Substitutions in a minibinder against a Streptomyces lavendulae RICIN domain-containing protein

Target sequence: MKRYAKKLVVLSVALMTIGFAPSTAQAASGQNIQNGNGLCLDSGTYMDQSVSDQACNLGPYQAWGFKNVGTWNGYQVYQLWNGAHGCLDDPSYDAPTTHACNGGDYQHWALIPYGSSFMLENVHFHNGCIYADYSGVGGVRTGFCDYSSKALWHHL

Starting binder, 63 residues: SEEEDRENEEAARAMLESLRKQRDGGAKSFSNNGVPLTRAQVEANISRLEARLAELDERKRRR

The predicted pose of the binder on its target:
């Protein structure tokens, strides 16, 4: 709920001891994104395996850095760096994974706003969004960019 | 798989038909499965669904 009760400038100072300049307000270095079911996108332990949605925590598996890499169809496009290594990737329109960052469009995600939430559409595929398959914890797949609570994520 | 592609196609066609009816039928407000949308969002989603269907058709021809 309240990950740090306030703007949390004190905790940000502690994180800066890892050598990052203060100008990186931490939004790019790792932020949870939560779906409509209250679960957070989670890379899991290993690259090249499907990502999932899990109970939200502050660990590196759920820390996603958003690096702007341009625009596509009028939307801002991001590469999503994961704290456990690698970049969010969709290899085959089935389920997103993390993969070694390569700058290709399989790793480029258009951010499509809807109110305070957004969908993340893979630039390589058509109508391929990160989709929470509410069948249970861990059910993230490629799904239609339909603005449903399954396709909508927001920053925590 | 071929079964997943068939299910995707059926879902895409149903959603596309619903959105096209709203776009073309003079509606003042738009929605998809209860989610309110603007006309621009409906138009973008129609475009996404058309592109998805074209991809599914191409996959069938490659078989």
């Amino acid at each position: 709920m309240k990950r740090y009760a306030k703007k949390l400038v004190v905790l940000s100072v502690a994180l800066m001891t890892i050598g990052f300049a203060p100008s990186t307000a931490q939004a790019a270095s790792g932020q949870n994104i939560q779906n409509g079911n209250g679960l957070c996108l989670d890379s899991g332990t290993y690259m090249d395996q499907s990502v999932s949605d899990q109970a939200c925590n502050l660990g590196p598996y759920q820390a996603w850095g958003f690096k702007n890499v341009g625009t596509w169809n009028g939307y801002q496009v991001y590469q999503l760096w994961n704290g456990a290594h690698g970049c969010l990737d969709d290899p085959s329109y089935d389920a997103p994974t993390t993969h070694a960052c390569n700058g290709g469009d399989y790793q480029h995600w258009a951010l499509i706003p809807y109110g305070s939430s957004f969908m993340l559409e893979n630039v390589h595929f058509h109508n391929g969004c990160i989709y929470a398959d509410y069948s249970g914890v861990g059910g993230v797949r490629t799904g239609f960019c339909d603005y449903s609570s399954k396709a909508l994520w927001h920053h925590l | 798989s071929e079964e997943e592609d068939r299910e995707n196609e059926e879902a895409a066609r149903a959603m596309l038909e619903s959105l096209r009816k709203q776009r073309d039928g003079g509606a003042k407000s738009f929605s998809n499965n209860g989610v309110p949308l603007t006309r621009a969002q409906v138009e973008a989603n129609i475009s996404r669904l058309e592109a998805r269907l074209a991809e599914l058709d191409e996959r069938k021809r490659r078989r």

The target site combines strand residues, including Tyr114, Glu121 and Phe144, with loops carrying Tyr93, His126, Asn127 and Tyr147. The binder meets it with two helices and the loop between them. Every structure and outcome here is a computer prediction, with nothing measured. Each trial makes one substitution in the template, meaning the best design so far.

1. The Leu37Gly variant is predicted to leave the binder far less able to bind. Leu37, in the binder's loop, rests against target Tyr147, and with glycine the model finds no reliable bound arrangement. Removing the side chain probably costs both hydrophobic contact and loop rigidity. The starting design remains the template.

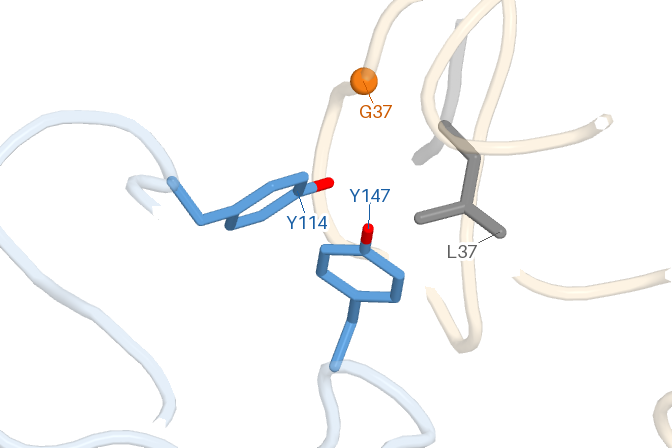
Leu37Gly near target Tyr114 and Tyr147, with the old side chain gray, the new one orange and target residues blue. Here and below, any dashes link polar atoms that lie close in one sampled model; the description keeps to bonds found in a majority of the models.

2. Predicted binding after Leu37Phe: sharply reduced. The leucine contact with target Tyr147 again gives way to an uncertain complex. Phenylalanine is hydrophobic too, so together with the glycine result this suggests a need for leucine's particular size and shape. Leu37 stays.

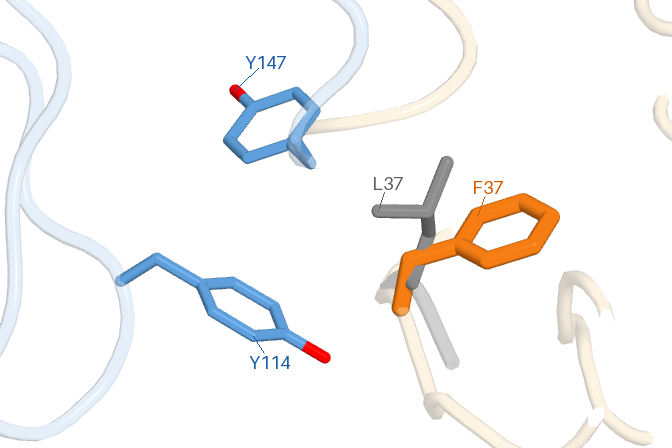
Leu37Phe laid onto the template's pose, beside target Tyr114 and Tyr147.

3. What Ala51Gly does to modelled binding is strengthen it. Ala51, in the second helix, sits against target His126, which glycine only grazes. Binder Glu55 now packs against that histidine and hydrogen bonds to it. Glycine usually destabilizes a helix, but losing the methyl may let His126 settle closer to Glu55. Gly51 joins the template.

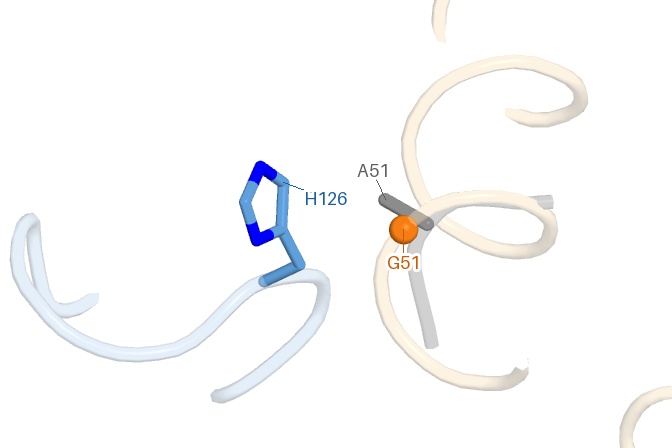
Ala51Gly next to target His126.

4. The Ala44Asn variant is expected to bind much more weakly. Ala44, in the second helix, makes only glancing contact with target Tyr75, yet the variant cannot be placed with confidence. So light a contact explains little, though asparagine's extra bulk or poorer helix propensity could be responsible. Ala44 is kept.

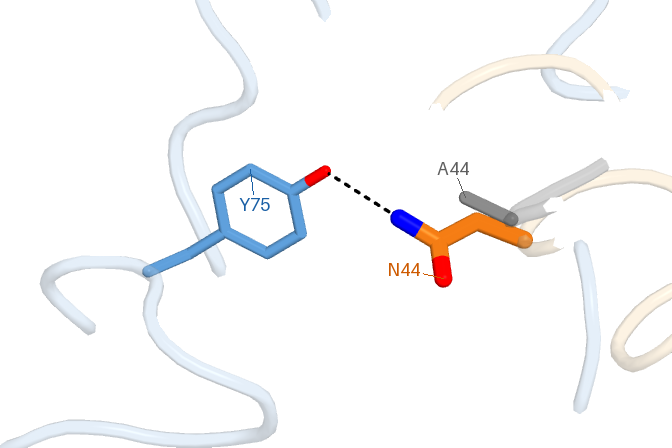
Ala44Asn near target Tyr75.

5. Computed binding after Leu49Ala: reduced. In this template, Leu49 of the second helix brushes target Asn127 and Phe144. Alanine keeps only the faint Asn127 contact, and binder Met15 loses its packing against target Asp146. A methyl is probably too little to fill this part of the interface. Leu49 stays.

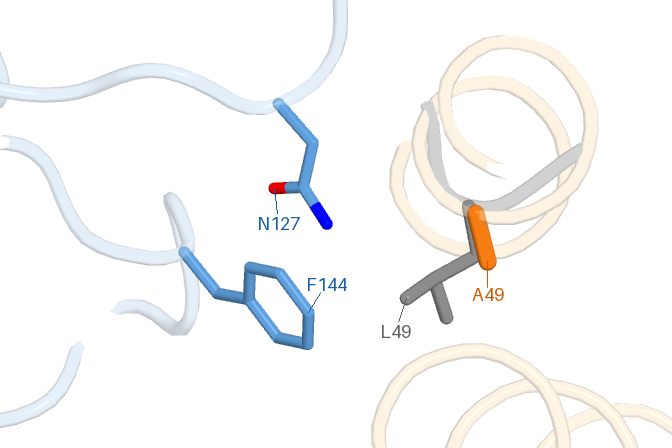
Leu49Ala with target Asn127 and Phe144.

6. What Arg48Leu does to predicted binding is weaken it severely. From the second helix, Arg48 forms a salt bridge with target Glu121 and lies against Asn127 and Cys145. Leucine has neither the charge nor the reach for this polar patch, a likely reason that no credible complex emerges. The template keeps Arg48.

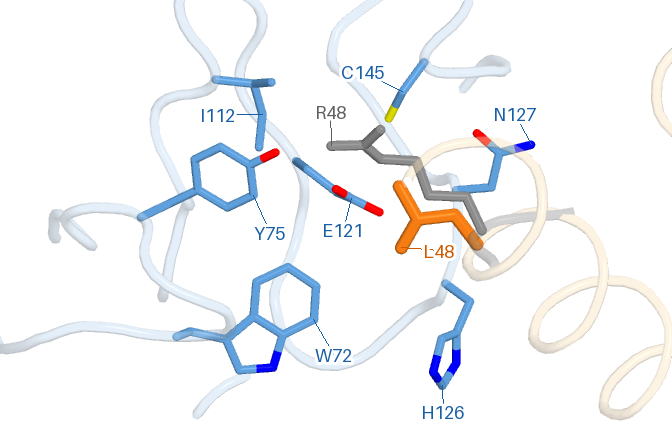
Arg48Leu laid onto the template's pose, among target residues including Glu121, Asn127 and Cys145.

7. The Asn45Asp variant is predicted to bind about as well as the template. Asn45, in the second helix, hydrogen bonds to the backbone of target Cys145 and packs against Tyr147, whereas aspartate only skims these residues and Asn127. New interactions may compensate: a salt bridge from binder Glu4 to target Arg141, and a hydrogen bond from binder Arg48 to Tyr147. With no clear gain, Asn45 stays.

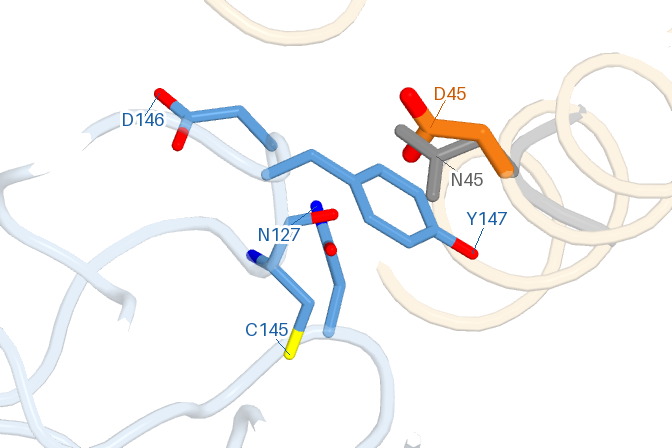
Asn45Asp beside target Asn127, Cys145 and Tyr147.

8. Modelled binding after Glu55Gln: improved. Late in the second helix, Glu55 contacts target Phe125 and hydrogen bonds to His126, including its backbone. Glutamine bonds to the backbones of His124 and His126, and both packs against and bonds to Tyr93. Its neutral amide can donate as well as accept hydrogen bonds, which plausibly suits this loop. Elsewhere, binder Arg48 gains a bond to target Tyr75, and binder Arg52 one to the target's Asn127 backbone. Gln55 joins Gly51 in the template.

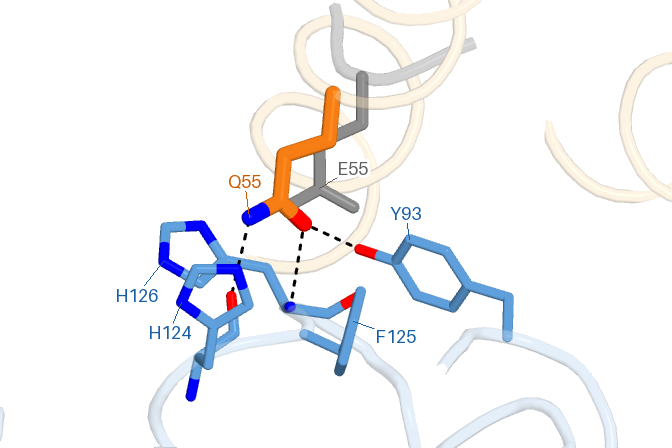
Glu55Gln with target Tyr93, His124, Phe125 and His126.

9. What Arg48Lys is expected to do to binding is weaken it greatly. Arg48 now pairs with target Glu121, hydrogen bonds to Tyr75 and lies against Ile112, Asn127 and Cys145. Lysine preserves the charge but yields no dependable pose. Since leucine also fares badly, the site seems to need arginine's broad, flat guanidinium group. The template is unchanged.

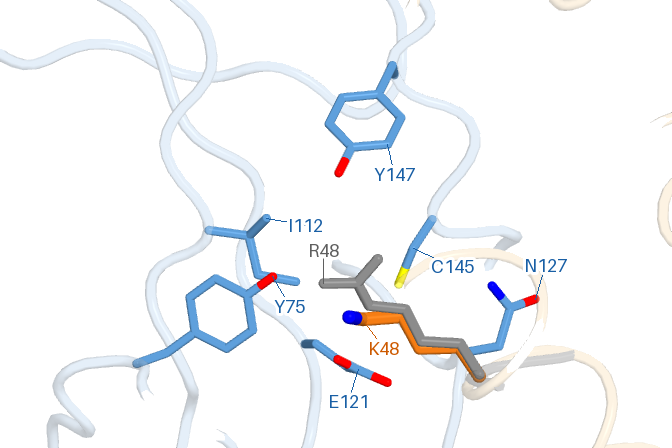
Arg48Lys laid onto the template's pose, among target residues including Tyr75, Ile112 and Glu121.

10. The Arg52Lys variant is predicted to leave the binder much less able to bind. Arg52, in the second helix, contacts target Tyr93, Asn127 and Phe144 and bonds to the Asn127 backbone. In a shifted pose, lysine instead meets target Trp72, forms a salt bridge with Glu121 and bonds to the Asn122 backbone. Binder Ala12, Gln41 and Asn45 lose contacts, and gains elsewhere apparently cannot offset the disruption. Arg52 stays.

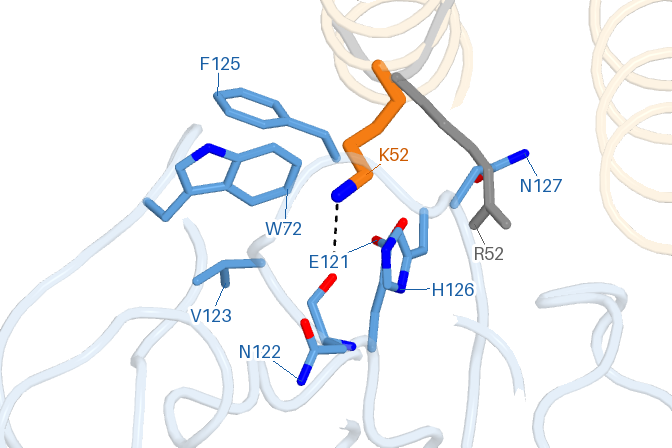
Arg52Lys with the old binder laid onto the new pose, near target Trp72, Glu121, Asn122 and Asn127.

11. Computed binding after Leu49Met: reduced. Leucine now packs against target Asn127, and methionine reaches Phe144 as well. The pose shifts, however: binder Asn8 meets Phe144, while binder Arg52 leaves Asn127 and Phe144 for target His126. A flexible methionine may contribute too little to pay for that rearrangement. Leu49 is retained.

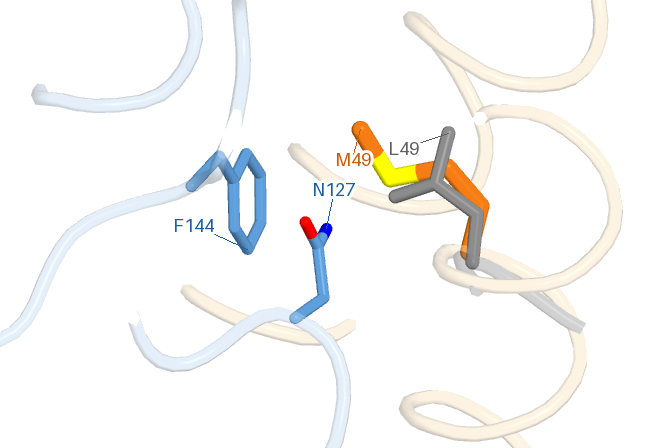
Leu49Met with the old binder laid onto the new pose, beside target Asn127 and Phe144.

12. What Asn45Ile does to predicted binding is weaken it. Isoleucine trades the hydrogen bond to the target's Cys145 backbone for packing against Tyr147, and binder Arg48 loses target Tyr75 and Ile112 while picking up Trp72. Aspartate gives up the same backbone bond without a clear penalty, so the branched, nonpolar side chain is the likelier problem. Asn45 stays.

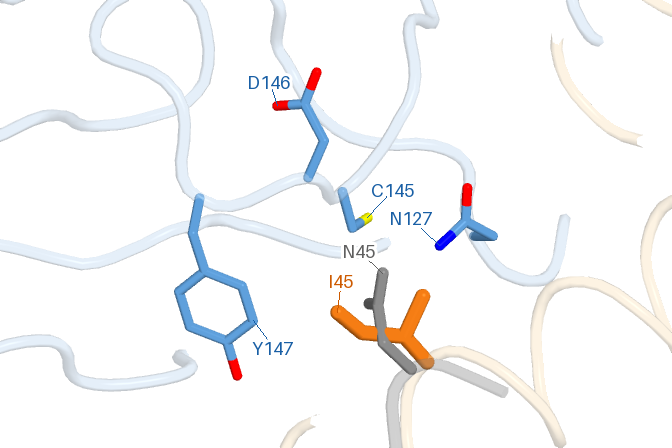
Asn45Ile beside target Asn127, Cys145 and Tyr147.

13. The Gln41Asp variant is expected to bind far more poorly. Gln41, early in the second helix, lies against target Tyr114 and Tyr147. Aspartate reaches only Tyr147, although binder Arg48 gains a hydrogen bond to that residue. A shorter, charged side chain is probably a poor partner for these aromatic rings. Gln41 is kept.

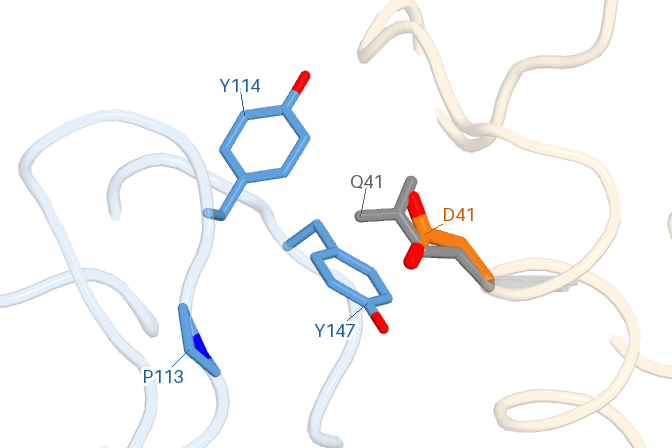
Gln41Asp with target Pro113, Tyr114 and Tyr147.

14. Modelled binding after Val35Leu: reduced. Val35, in the binder's loop, touches both target Tyr114 and Tyr147, but leucine keeps only Tyr147. Farther away, binder Arg52 exchanges target Asn127 and Phe144 for His126. Valine's compact shape seems to fit the tyrosines better, and it stays.

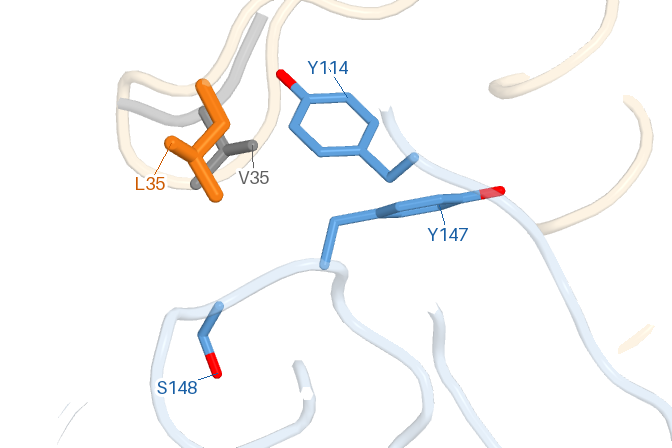
Val35Leu near target Tyr114, Tyr147 and Ser148.

15. What Met15Tyr does to computed binding is weaken it drastically. At this first-helix position, either side chain packs against target Phe144 and Asp146, so the local contacts do not explain the drop. The ring may disturb how the helices sit, since binder Arg48 loses target Tyr75 and Ile112 while binder Asn45 and Leu56 make new contacts. Met15 stays.

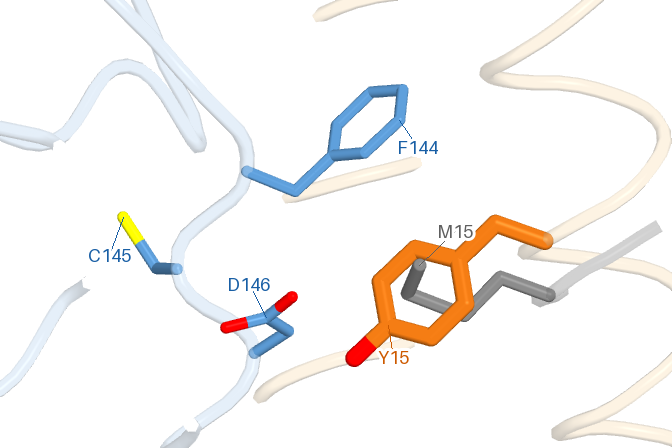
Met15Tyr beside target Phe144, Cys145 and Asp146.

16. The Leu49Tyr variant is predicted to leave the binder better able to bind. Where leucine meets target Asn127, tyrosine packs against Phe144. Binder Asn8 also reaches Phe144, and binder Asn45 gains target Tyr147. Binder Met15 and Arg52 both lose Phe144, and Arg52 gives up its Asn127 backbone bond while gaining His126. Methionine also reaches Phe144 yet fares worse, so the benefit may come from having a rigid aromatic ring there. Tyr49 is carried forward.

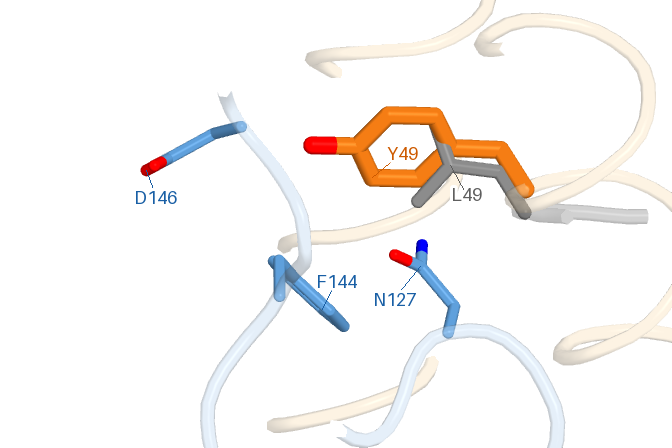
Leu49Tyr with target Asn127, Phe144 and Asp146.

The best design overall carries Ala51Gly, Glu55Gln and Leu49Tyr. It is predicted to bind far better than the starting design, with a confidently modelled interface.

Final binder: SEEEDRENEEAARAMLESLRKQRDGGAKSFSNNGVPLTRAQVEANISRYEGRLAQLDERKRRR

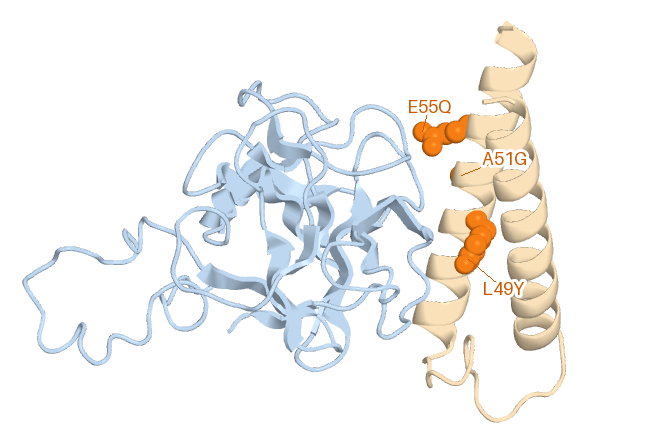
The final complex, with the target pale blue, the binder pale orange and the side chains that differ from the start as orange spheres.

For this target, the predictions favor arginine at binder positions 48 and 52. Arg48 pairs with target Glu121 and bonds to Tyr75, while Arg52 lies against Tyr93, His126 and Asn127. Lysine replaces neither. Around target Tyr114 and Tyr147, they favor the close fit of binder Val35, Leu37 and Gln41, supported by hydrogen bonds from binder Pro36 to Tyr114 and from Asn32 to the target's Asp146 backbone. Position 45 suits a small polar residue, asparagine or aspartate.

Target Phe144 is best served by tyrosine at binder position 49, alongside Asn8, Ala11 and Ala12. The target's His126 loop favors glycine at 51 and a neutral amide at 55.

The predictions argue against enlarging Val35, Ala44 or Met15, replacing Leu37 with glycine or phenylalanine, putting aspartate at 41 or isoleucine at 45, and using alanine or methionine at 49. Shape appears to matter as much as chemical class here, since even conservative substitutions can lower predicted binding sharply.